# Editing a nanobody against ribosomal protein uS10

The target is uS10, a protein of the small ribosomal subunit, from jawed vertebrates. Its binding site comprises a helix, a neighbouring strand and the loop between them.

Target sequence: MAFKDSGKTPVEPEVAIHRIRITLTSRNVKSLEKVCADLIRGAKEKNLKVKGPVRMPTKTLRITTRKTPCGEGSKTWDRFQMRIHKRLIDLHSPSEIVKQITSISIEPGVEVEVTIADA

Starting nanobody: QVQLVESGGGSVQPGESLRLSCQASGRNVRIGIMAWYRQAPGKQRELVARINSDGSPEYGDSAWGRFTISRDNTRNTVYLQMTSLNVEDTAVYYCNGNVTRGDSDLNYRVYWGRGTQVTVSS

Computed backbone of the complex, before any changes:
Amino acid sequence: MAFKDSGKTPVEPEVAIHRIRITLTSRNVKSLEKVCADLIRGAKEKNLKVKGPVRMPTKTLRITTRKTPCGEGSKTWDRFQMRIHKRLIDLHSPSEIVKQITSISIEPGVEVEVTIADA
Amino acid sequence: QVQLVESGGGSVQPGESLRLSCQASGRNVRIGIMAWYRQAPGKQRELVARINSDGSPEYGDSAWGRFTISRDNTRNTVYLQMTSLNVEDTAVYYCNGNVTRGDSDLNYRVYWGRGTQVTVSS
């Protein structure tokens, strides 16, 4: 008799635990490290198993543009470089708990994407 | 393509009220946990209020009984009703939240709005 229980509430299935990957990217490594630390602290406060942050190879973007917006007369060019830093954090958690943890992000220059890693 | 767009900011006198709105734009979007943060000049961004997917709110110390957060899931909009404003509430107010797109509730990104200015001065 798996669920012949006469309680007032139905027997709820266990909240599904997912392998969740948080991908963080930013142009500002200091902000990225702060958000990673905040996420890991939040996960530990919720008694979650957490792995990471894992550093991914930094991407360098090189952008060449005209110095004048109108493009008239001058053929001068600006070259810009920016680095995109990336970290991965893995955890096993109900999805709602991860949503709570990632909602504490206070660094607007850090992109946060949450995906379900295959079980 | 997904954006959080804040509105409702402005200049008011101490003691007055404002209502901020934040809407998630985009096709097939659904808001999850949403929050309002604020940043005054020279200060760090701080939490004002958060609202969970089920509508339960959490408030930061600065909101203390004066502000109310609410949500309208059919419009993908979150609101901040601010009352009893004082000069220390002067800041840029930012919407933040997790937004899913399409049919999956399990994959989302965290977004920030561009902010709306609230100025309280006599």
């Amino acid at each position: 008799m798996a669920f012949k229980d006469s309680g007032k509430t139905p027997v709820e299935p266990e909240v599904a635990i997912h392998r969740i990957r948080i991908t963080l990217t930013s142009r500002n490594v200091k902000s990225l490290e702060k958000v990673c630390a905040d996420l890991i602290r939040g996960a530990k406060e919720k008694n979650l198993k957490v792995k990471g942050p894992v550093r991914m190879p930094t991407k360098t973007l090189r952008i060449t543009t005209r110095k004048t917006p109108c493009g008239e007369g001058s053929k001068t060019w600006d070259r810009f470089q920016m680095r995109i830093h990336k970290r991965l954090i893995d955890l096993h958690s109900p999805s709602e708990i991860v949503k709570q943890i990632t909602s504490i992000s206070i660094e607007p220059g850090v992109e946060v994407e949450v995906t379900i890693a295959d079980a | 393509q997904v954006q959080l767009v804040e509105s409702g900011g402005g200049s008011v006198q101490p003691g007055e009220s404002l209502r901020l709105s934040c809407q998630a734009s985009g096709r097939n979007v659904r808001i999850g946990i949403m929050a309002w943060y604020r940043q005054a000049p020279g200060k760090q961004r701080e939490l004002v209020a958060r609202i969970n997917s089920d509508g339960s709110p959490e408030y930061g110390d600065s909101a203390w009984g004066r502000f109310t957060i609410s949500r309208d899931n059919t419009r993908n909009t979150v609101y901040l009703q601010m009352t009893s404003l004082n000069v220390e509430d002067t800041a840029v107010y930012y919407c933040n939240g997790n937004v899913t797109r399409g049919d999956s509730d399990l994959n989302y990104r965290v977004y920030w709005g561009r902010g709306t200015q609230v100025t309280v001065s006599s």

All structures and binding effects described here are computed, and none is measured. Numbering is sequential along each chain, not by an antibody scheme, and edited positions always belong to the binder.

In the starting design, which is the first lead, CDR3 pairs with the target strand through backbone hydrogen bonds to Val112 and Val114, while CDR1 meets the helix.

## I33T, R50S, L106P and Y108Q

Ile33 rests on the target helix, Arg50 grazes it, and Leu106 contacts target His18 and Ile116. Tyr108 lies against target Lys99 and Val114 and hydrogen-bonds to Thr102. It would seem that these edits leave predicted affinity far lower. No reliable pose emerges; proline may distort CDR3 and glutamine removes an aromatic ring, but their effects cannot be separated.

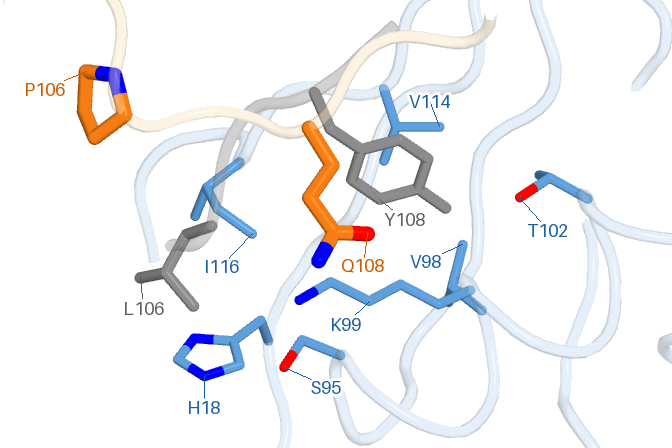
Y108Q and L106P laid onto the earlier pose, with old side chains gray, new ones orange, and target residues, including His18, Lys99 and Ile116, blue. Throughout, dashed lines are the polar contacts of just the one model drawn; some don't hold up in repeat predictions, and the text doesn't count them.

## S53Y, N96L and N98S

All three original residues only brush the target helix: Ser53 at Glu96, Asn96 at Ser103, and Asn98 at Lys99 and Thr102. What the edits do to modelled binding is weaken it. Tyr53 reaches target Lys99, Leu96 remains marginal and Ser98 has no stable contact. Other contacts shift both ways, leaving the loss unexplained.

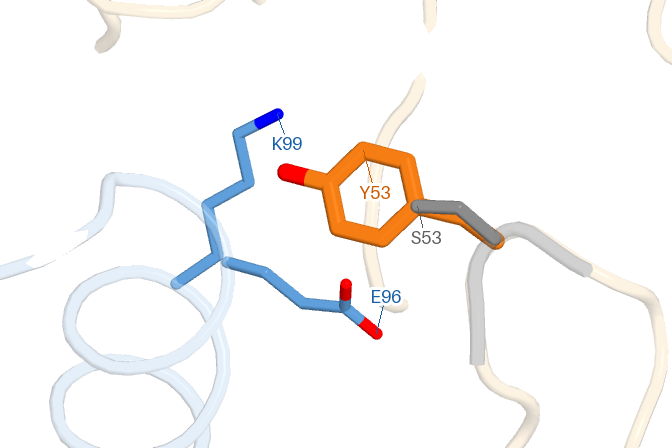
S53Y beside target Glu96 and Lys99.

## I33H, S53N and R109F

Ile33 sits against target Lys99, Gln100 and Ser103, Ser53 skims target Glu96, and Arg109 forms a salt bridge with target Glu113. The predicted effect is strongly detrimental. The binder cannot be placed with confidence, perhaps because helix packing and a charge pair are disturbed together.

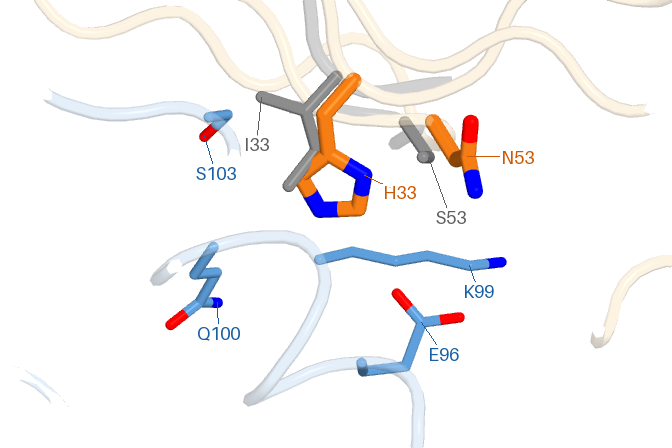
I33H and S53N with target Glu96, Lys99, Gln100 and Ser103.

## N96V, N107I and R109E

Asn96 lies near target Ser103, Asn107 hydrogen-bonds to the backbone of target Ile116, and Arg109 pairs with target Glu113. From what the model says, these edits likely diminish binding greatly. The pose is uncertain, but glutamate would face a like charge, and an isoleucine side chain cannot hydrogen-bond.

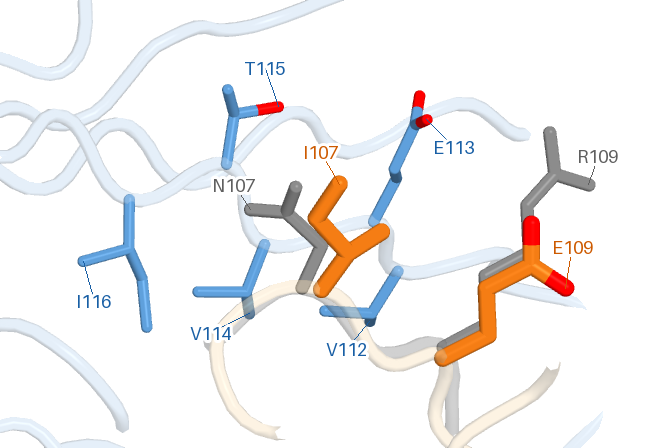
R109E and N107I along the target strand from Val112 to Ile116.

## I33L

This edit replaces Ile33, which touches target Lys99, Gln100 and Ser103, with its isomer. Against the current lead, the variant is predicted to bind more weakly. Leu33 keeps the latter two contacts but loses Lys99. Binder Asp105 also loses its hydrogen bond to that lysine, and binder Tyr37 leaves target Ile106. Since hydrophobicity hardly changes, side-chain shape probably matters here.

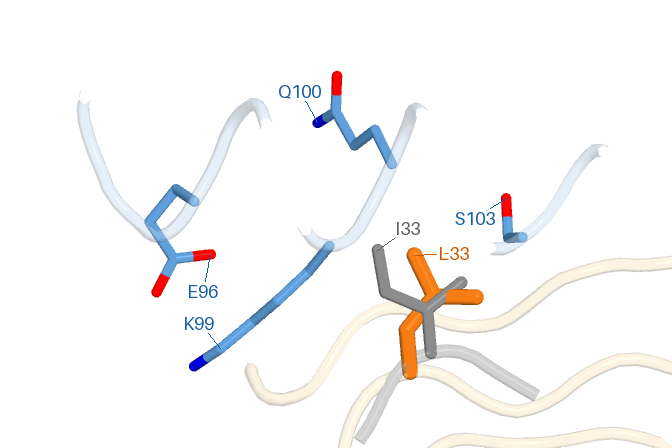
I33L against target Lys99, Gln100 and Ser103.

## I33R, N96A, D105G and Y108R

Ile33, Tyr108 and the backbone of Asp105 all engage target Lys99, while Asn96 grazes target Ser103. These edits appear to leave computed affinity much lower. No dependable pose results, plausibly because two arginines are brought close to a positively charged lysine.

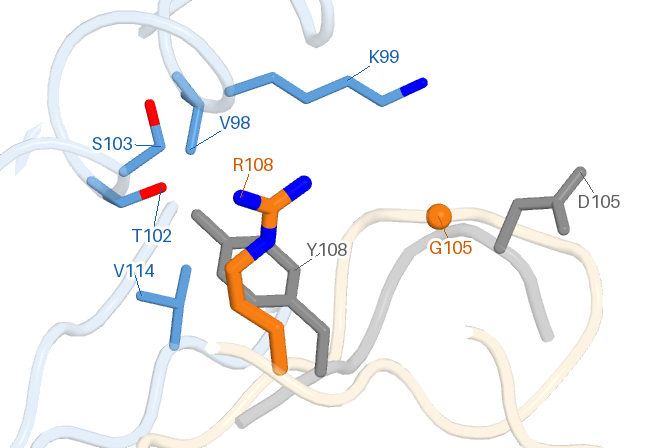
Y108R and D105G near target Lys99, Thr102 and Val114.

## I33V, L106I and R109Q

Ile33 covers the target helix, Leu106 meets target His18 and Ile116, and Arg109 bridges to target Glu113. In the model, these edits weaken binding. Binder Ile106 retains both partners, but Val33 holds only target Lys99, and Gln109 touches Glu113 without a salt bridge. Those losses seem to outweigh new hydrogen bonds from binder Ser53 to target Glu96.

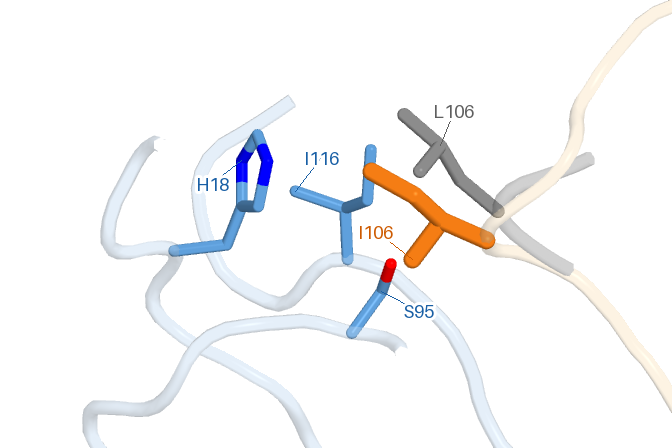
L106I with target His18, Ser95 and Ile116.

## Y108F

The edit removes the hydroxyl of Tyr108, a residue that lies against target Lys99 and Val114 and hydrogen-bonds to Thr102 and the helix backbone. The effect on predicted binding is favorable, and this design becomes the current lead.

Phe108 keeps the ring contacts and the backbone pairing with target Val114, and now packs against target Val98. Its hydrogen bonds to the helix disappear, as does that of binder Asp105. A buried hydroxyl must repay the cost of leaving water, and in this design it may not, so a plain ring may sit more comfortably between helix and strand.

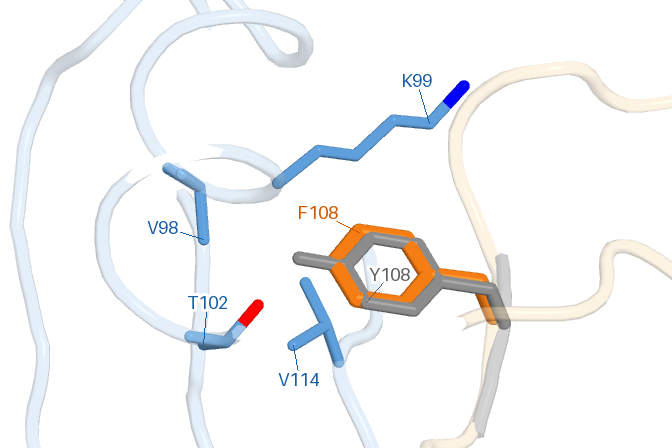
Y108F among target Val98, Lys99, Thr102 and Val114.

## R50N, T100N, L106I and F108Y

Arg50 skims target Ser103 and Ile104, Thr100 grazes target Lys99, Leu106 contacts target His18 and Ile116, and Phe108 sits between helix and strand. According to the model, the edits likely diminish binding sharply, and no convincing pose remains. Restoring tyrosine undoes the previous gain, although the other edits may share the blame.

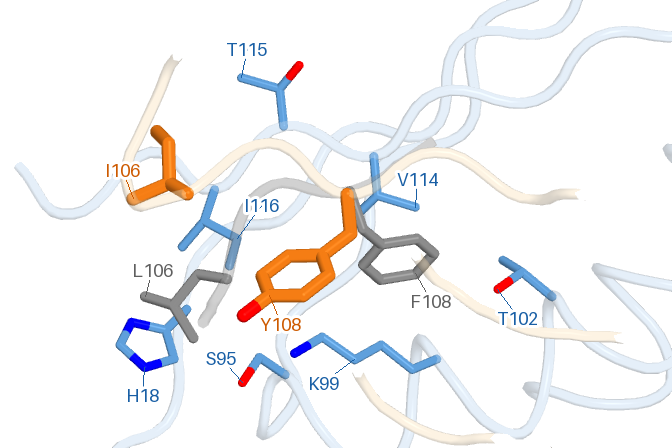
F108Y and L106I with target His18, Lys99, Val114 and Ile116.

## I33T, N96D and F108R

Ile33 and Phe108 both rest on target Lys99, and Asn96 now brushes target Ile106. Compared with the current lead, the variant is expected to bind far more weakly. Its placement is unresolved, but replacing two hydrophobic contacts with polar or charged groups is a plausible cause.

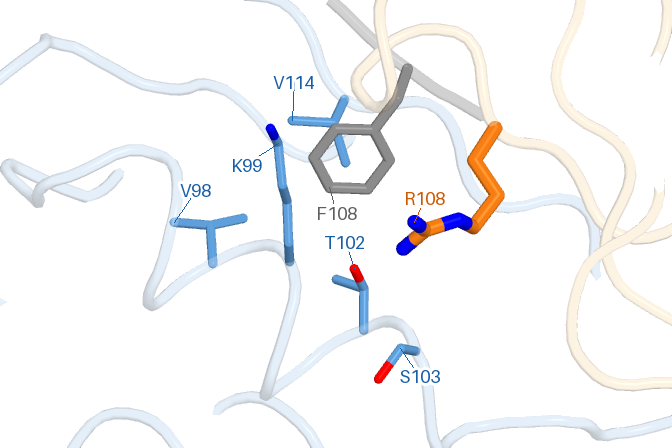
F108R near target Val98, Lys99, Thr102 and Val114.

## R50Y, N98D and D105Y

Asn98 leans on target Lys99, which Asp105 scarcely reaches, and Arg50 skirts target Ser103 and Ile104. It would seem that these edits leave modelled affinity far lower. With no trustworthy pose, the reason is unclear; an acid introduced near the lysine is evidently not enough to rescue this combination.

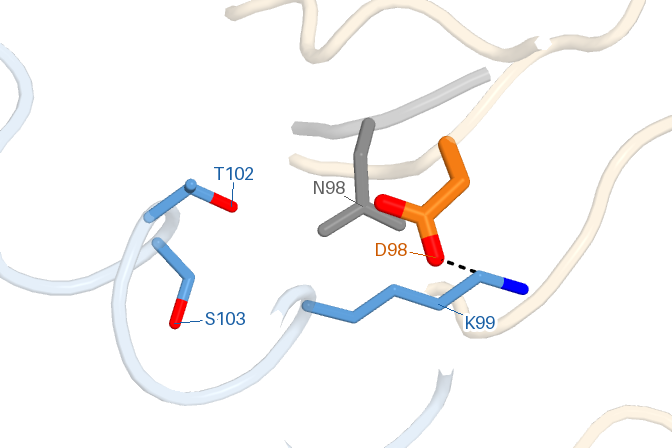
N98D beside target Lys99, Thr102 and Ser103.

## D105E, N107S, F108W and R109K

Asp105 is marginal, whereas Asn107 engages target Thr115 and Ile116, Phe108 touches target Val98, Lys99 and Val114, and Arg109 pairs with target Glu113. What these edits do to predicted binding is weaken it greatly.

Trp108 extends to target Ser95 and Ile116, and Lys109 moves the salt bridge to target Glu111. Glu105 and Ser107 make only glancing contact, although binder Leu106 gains a backbone bond to target Ile116. The larger ring may crowd the site, or the lost asparagine contacts may matter. Wider contact need not mean a better fit.

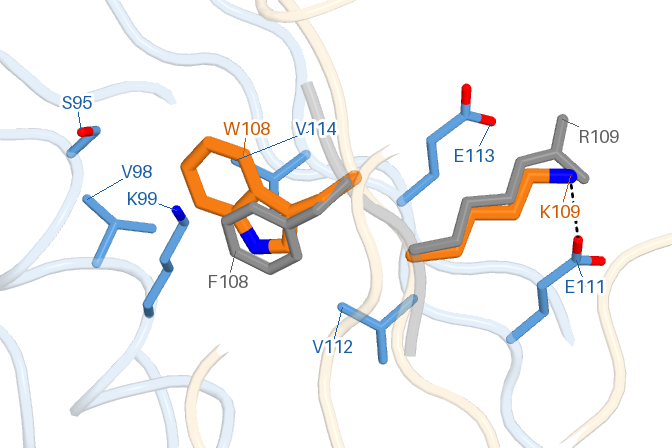
F108W and R109K with target Val98, Lys99, Glu111, Glu113 and Val114.

## I33F, S53A, N107Y and F108T

Ile33 and, loosely, Ser53 meet the target helix, Asn107 meets the strand, and Phe108 touches both. The computed effect is severely detrimental. No clear pose is found, possibly because bulk is added at positions 33 and 107 while the ring at 108 is removed.

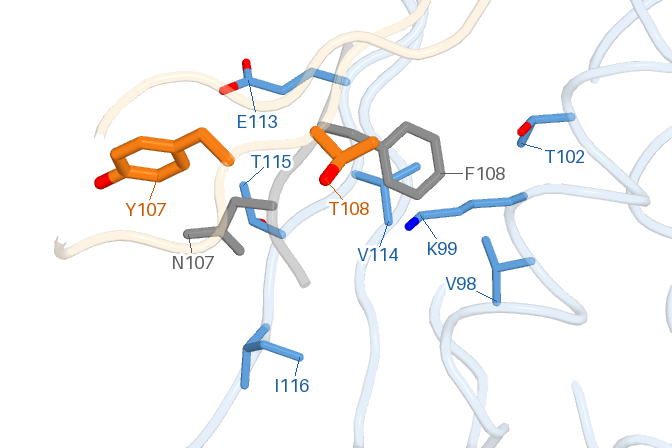
F108T and N107Y laid onto the earlier pose, near target Lys99, Val114, Thr115 and Ile116.

## S53E, N98Q, V99I and L106N

Ser53 grazes target Glu96, Asn98 rests on target Lys99, Val99 has no lasting contact, and Leu106 touches target His18 and Ile116. From what the model says, these edits likely enhance binding, and all four join Y108F in the current lead.

Glu53 forms a salt bridge with target Lys99, despite the nearby like charge of target Glu96. The longer Gln98 hydrogen-bonds to target Thr102 and the Lys99 backbone. Ile99 stays out of contact, Asn106 keeps only target Ile116, and binder Phe108 loses target Val98. The new polar bonds to the helix probably account for the gain, though no edit is isolated.

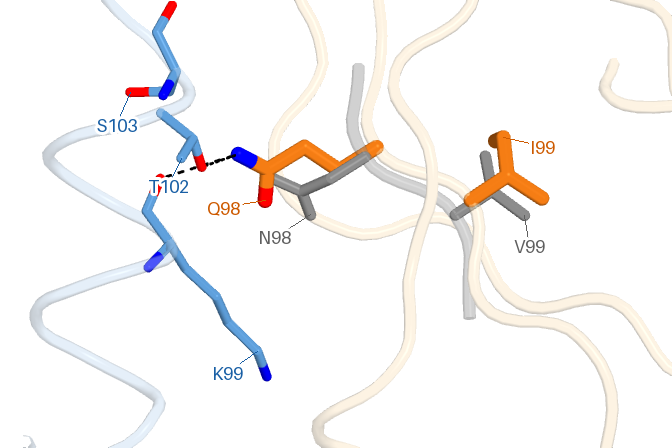
N98Q and V99I with target Lys99, Thr102 and Ser103.

## R50I, E53Y and F108G

Arg50 lightly touches target Ser103 and Ile104, Glu53 pairs with target Lys99, and Phe108 contacts target Lys99, Thr102 and Val114. Set against the current lead, the variant is predicted to bind much more weakly. The pose is not credible, but losing both the ring and the salt-bridging acid could explain the result.

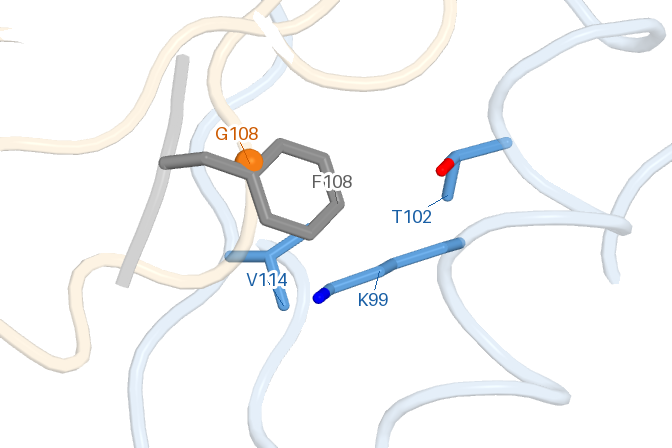
F108G laid onto the earlier pose, with target Lys99, Thr102 and Val114.

## D105E, F108Y and R109S

Asp105 now has no stable contact, Phe108 spans helix and strand, and Arg109 bridges to target Glu113. These edits seem to leave predicted affinity about where it was, and they are not carried forward.

Glu105 remains free, Tyr108 hydrogen-bonds to target Thr102, and Ser109 hardly reaches the strand. The salt bridge is therefore not indispensable, and tyrosine is tolerated in this setting, although opposing effects may cancel.

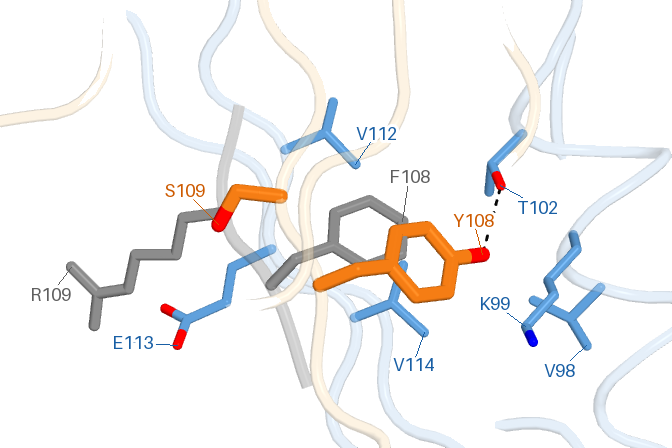
F108Y and R109S near target Lys99, Thr102, Glu113 and Val114.

## E58T, S104E and N107T

Glu58 and Ser104 make no persistent contact, while Asn107 touches target Thr115 and hydrogen-bonds to the Ile116 backbone. The modelled effect on binding is favorable, and all three edits enter the current lead.

Thr107 lies against target Glu113 and hydrogen-bonds to Thr115, and binder Asn106 gains a backbone bond with target Ile116. Threonine favors extended conformations and may help lengthen the strand pairing. Thr58 and Glu104 remain out of contact, but indirect contributions cannot be excluded.

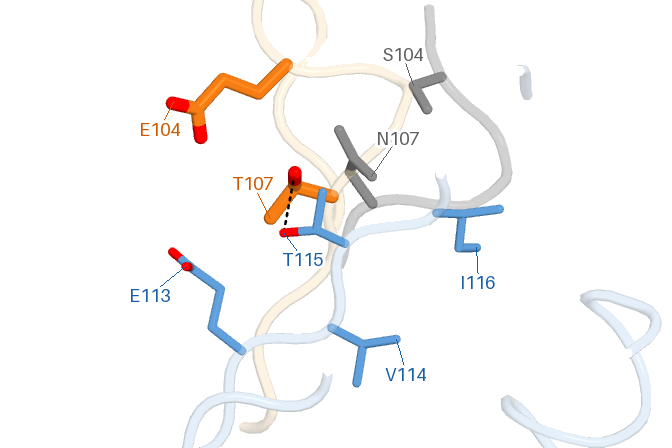
N107T and S104E with the target strand from Glu113 to Ile116.

## The final design and what the target favors

The best design carries S53E, E58T, N98Q, V99I, S104E, L106N, N107T and Y108F. It is predicted to bind far better than the start, with a confidently modelled interface.

Final sequence: QVQLVESGGGSVQPGESLRLSCQASGRNVRIGIMAWYRQAPGKQRELVARINEDGSPTYGDSAWGRFTISRDNTRNTVYLQMTSLNVEDTAVYYCNGQITRGDEDNTFRVYWGRGTQVTVSS

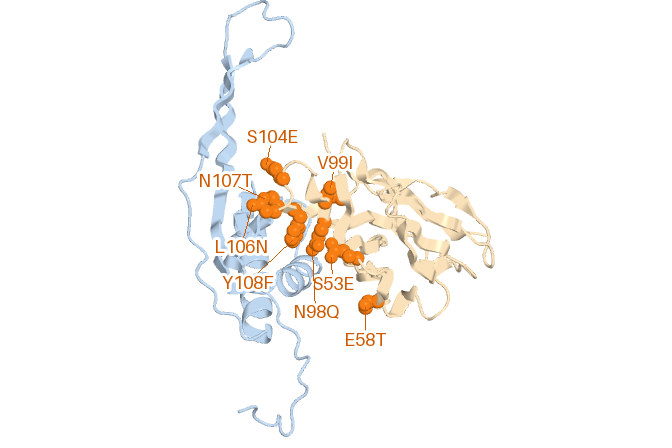
The final complex, with the target pale blue, the binder pale orange, and side chains that differ from the start as orange spheres.

The predictions favor a CDR3 that pairs with the target strand, with the backbones of binder positions 106, 108 and 110 bonded to target Ile116, Val114 and Val112. Position 108 suits a medium-sized aromatic ring, preferably phenylalanine. Threonine fits at 107, and arginine at 109 complements target Glu113 without being essential. Binder Arg45 and Trp112, never edited, cover the target loop at Pro108.

Against the helix, the predictions favor isoleucine at binder position 33, together with glutamate at 53 for target Lys99 and glutamine at 98 for target Thr102. They argue against even a conservative change at 33, against small, charged, oversized or non-aromatic polar residues at 108, and against an acid facing target Glu113. Only the preferences for isoleucine over leucine at 33 and phenylalanine over tyrosine at 108 rest on single edits; the rest are inferred from combinations.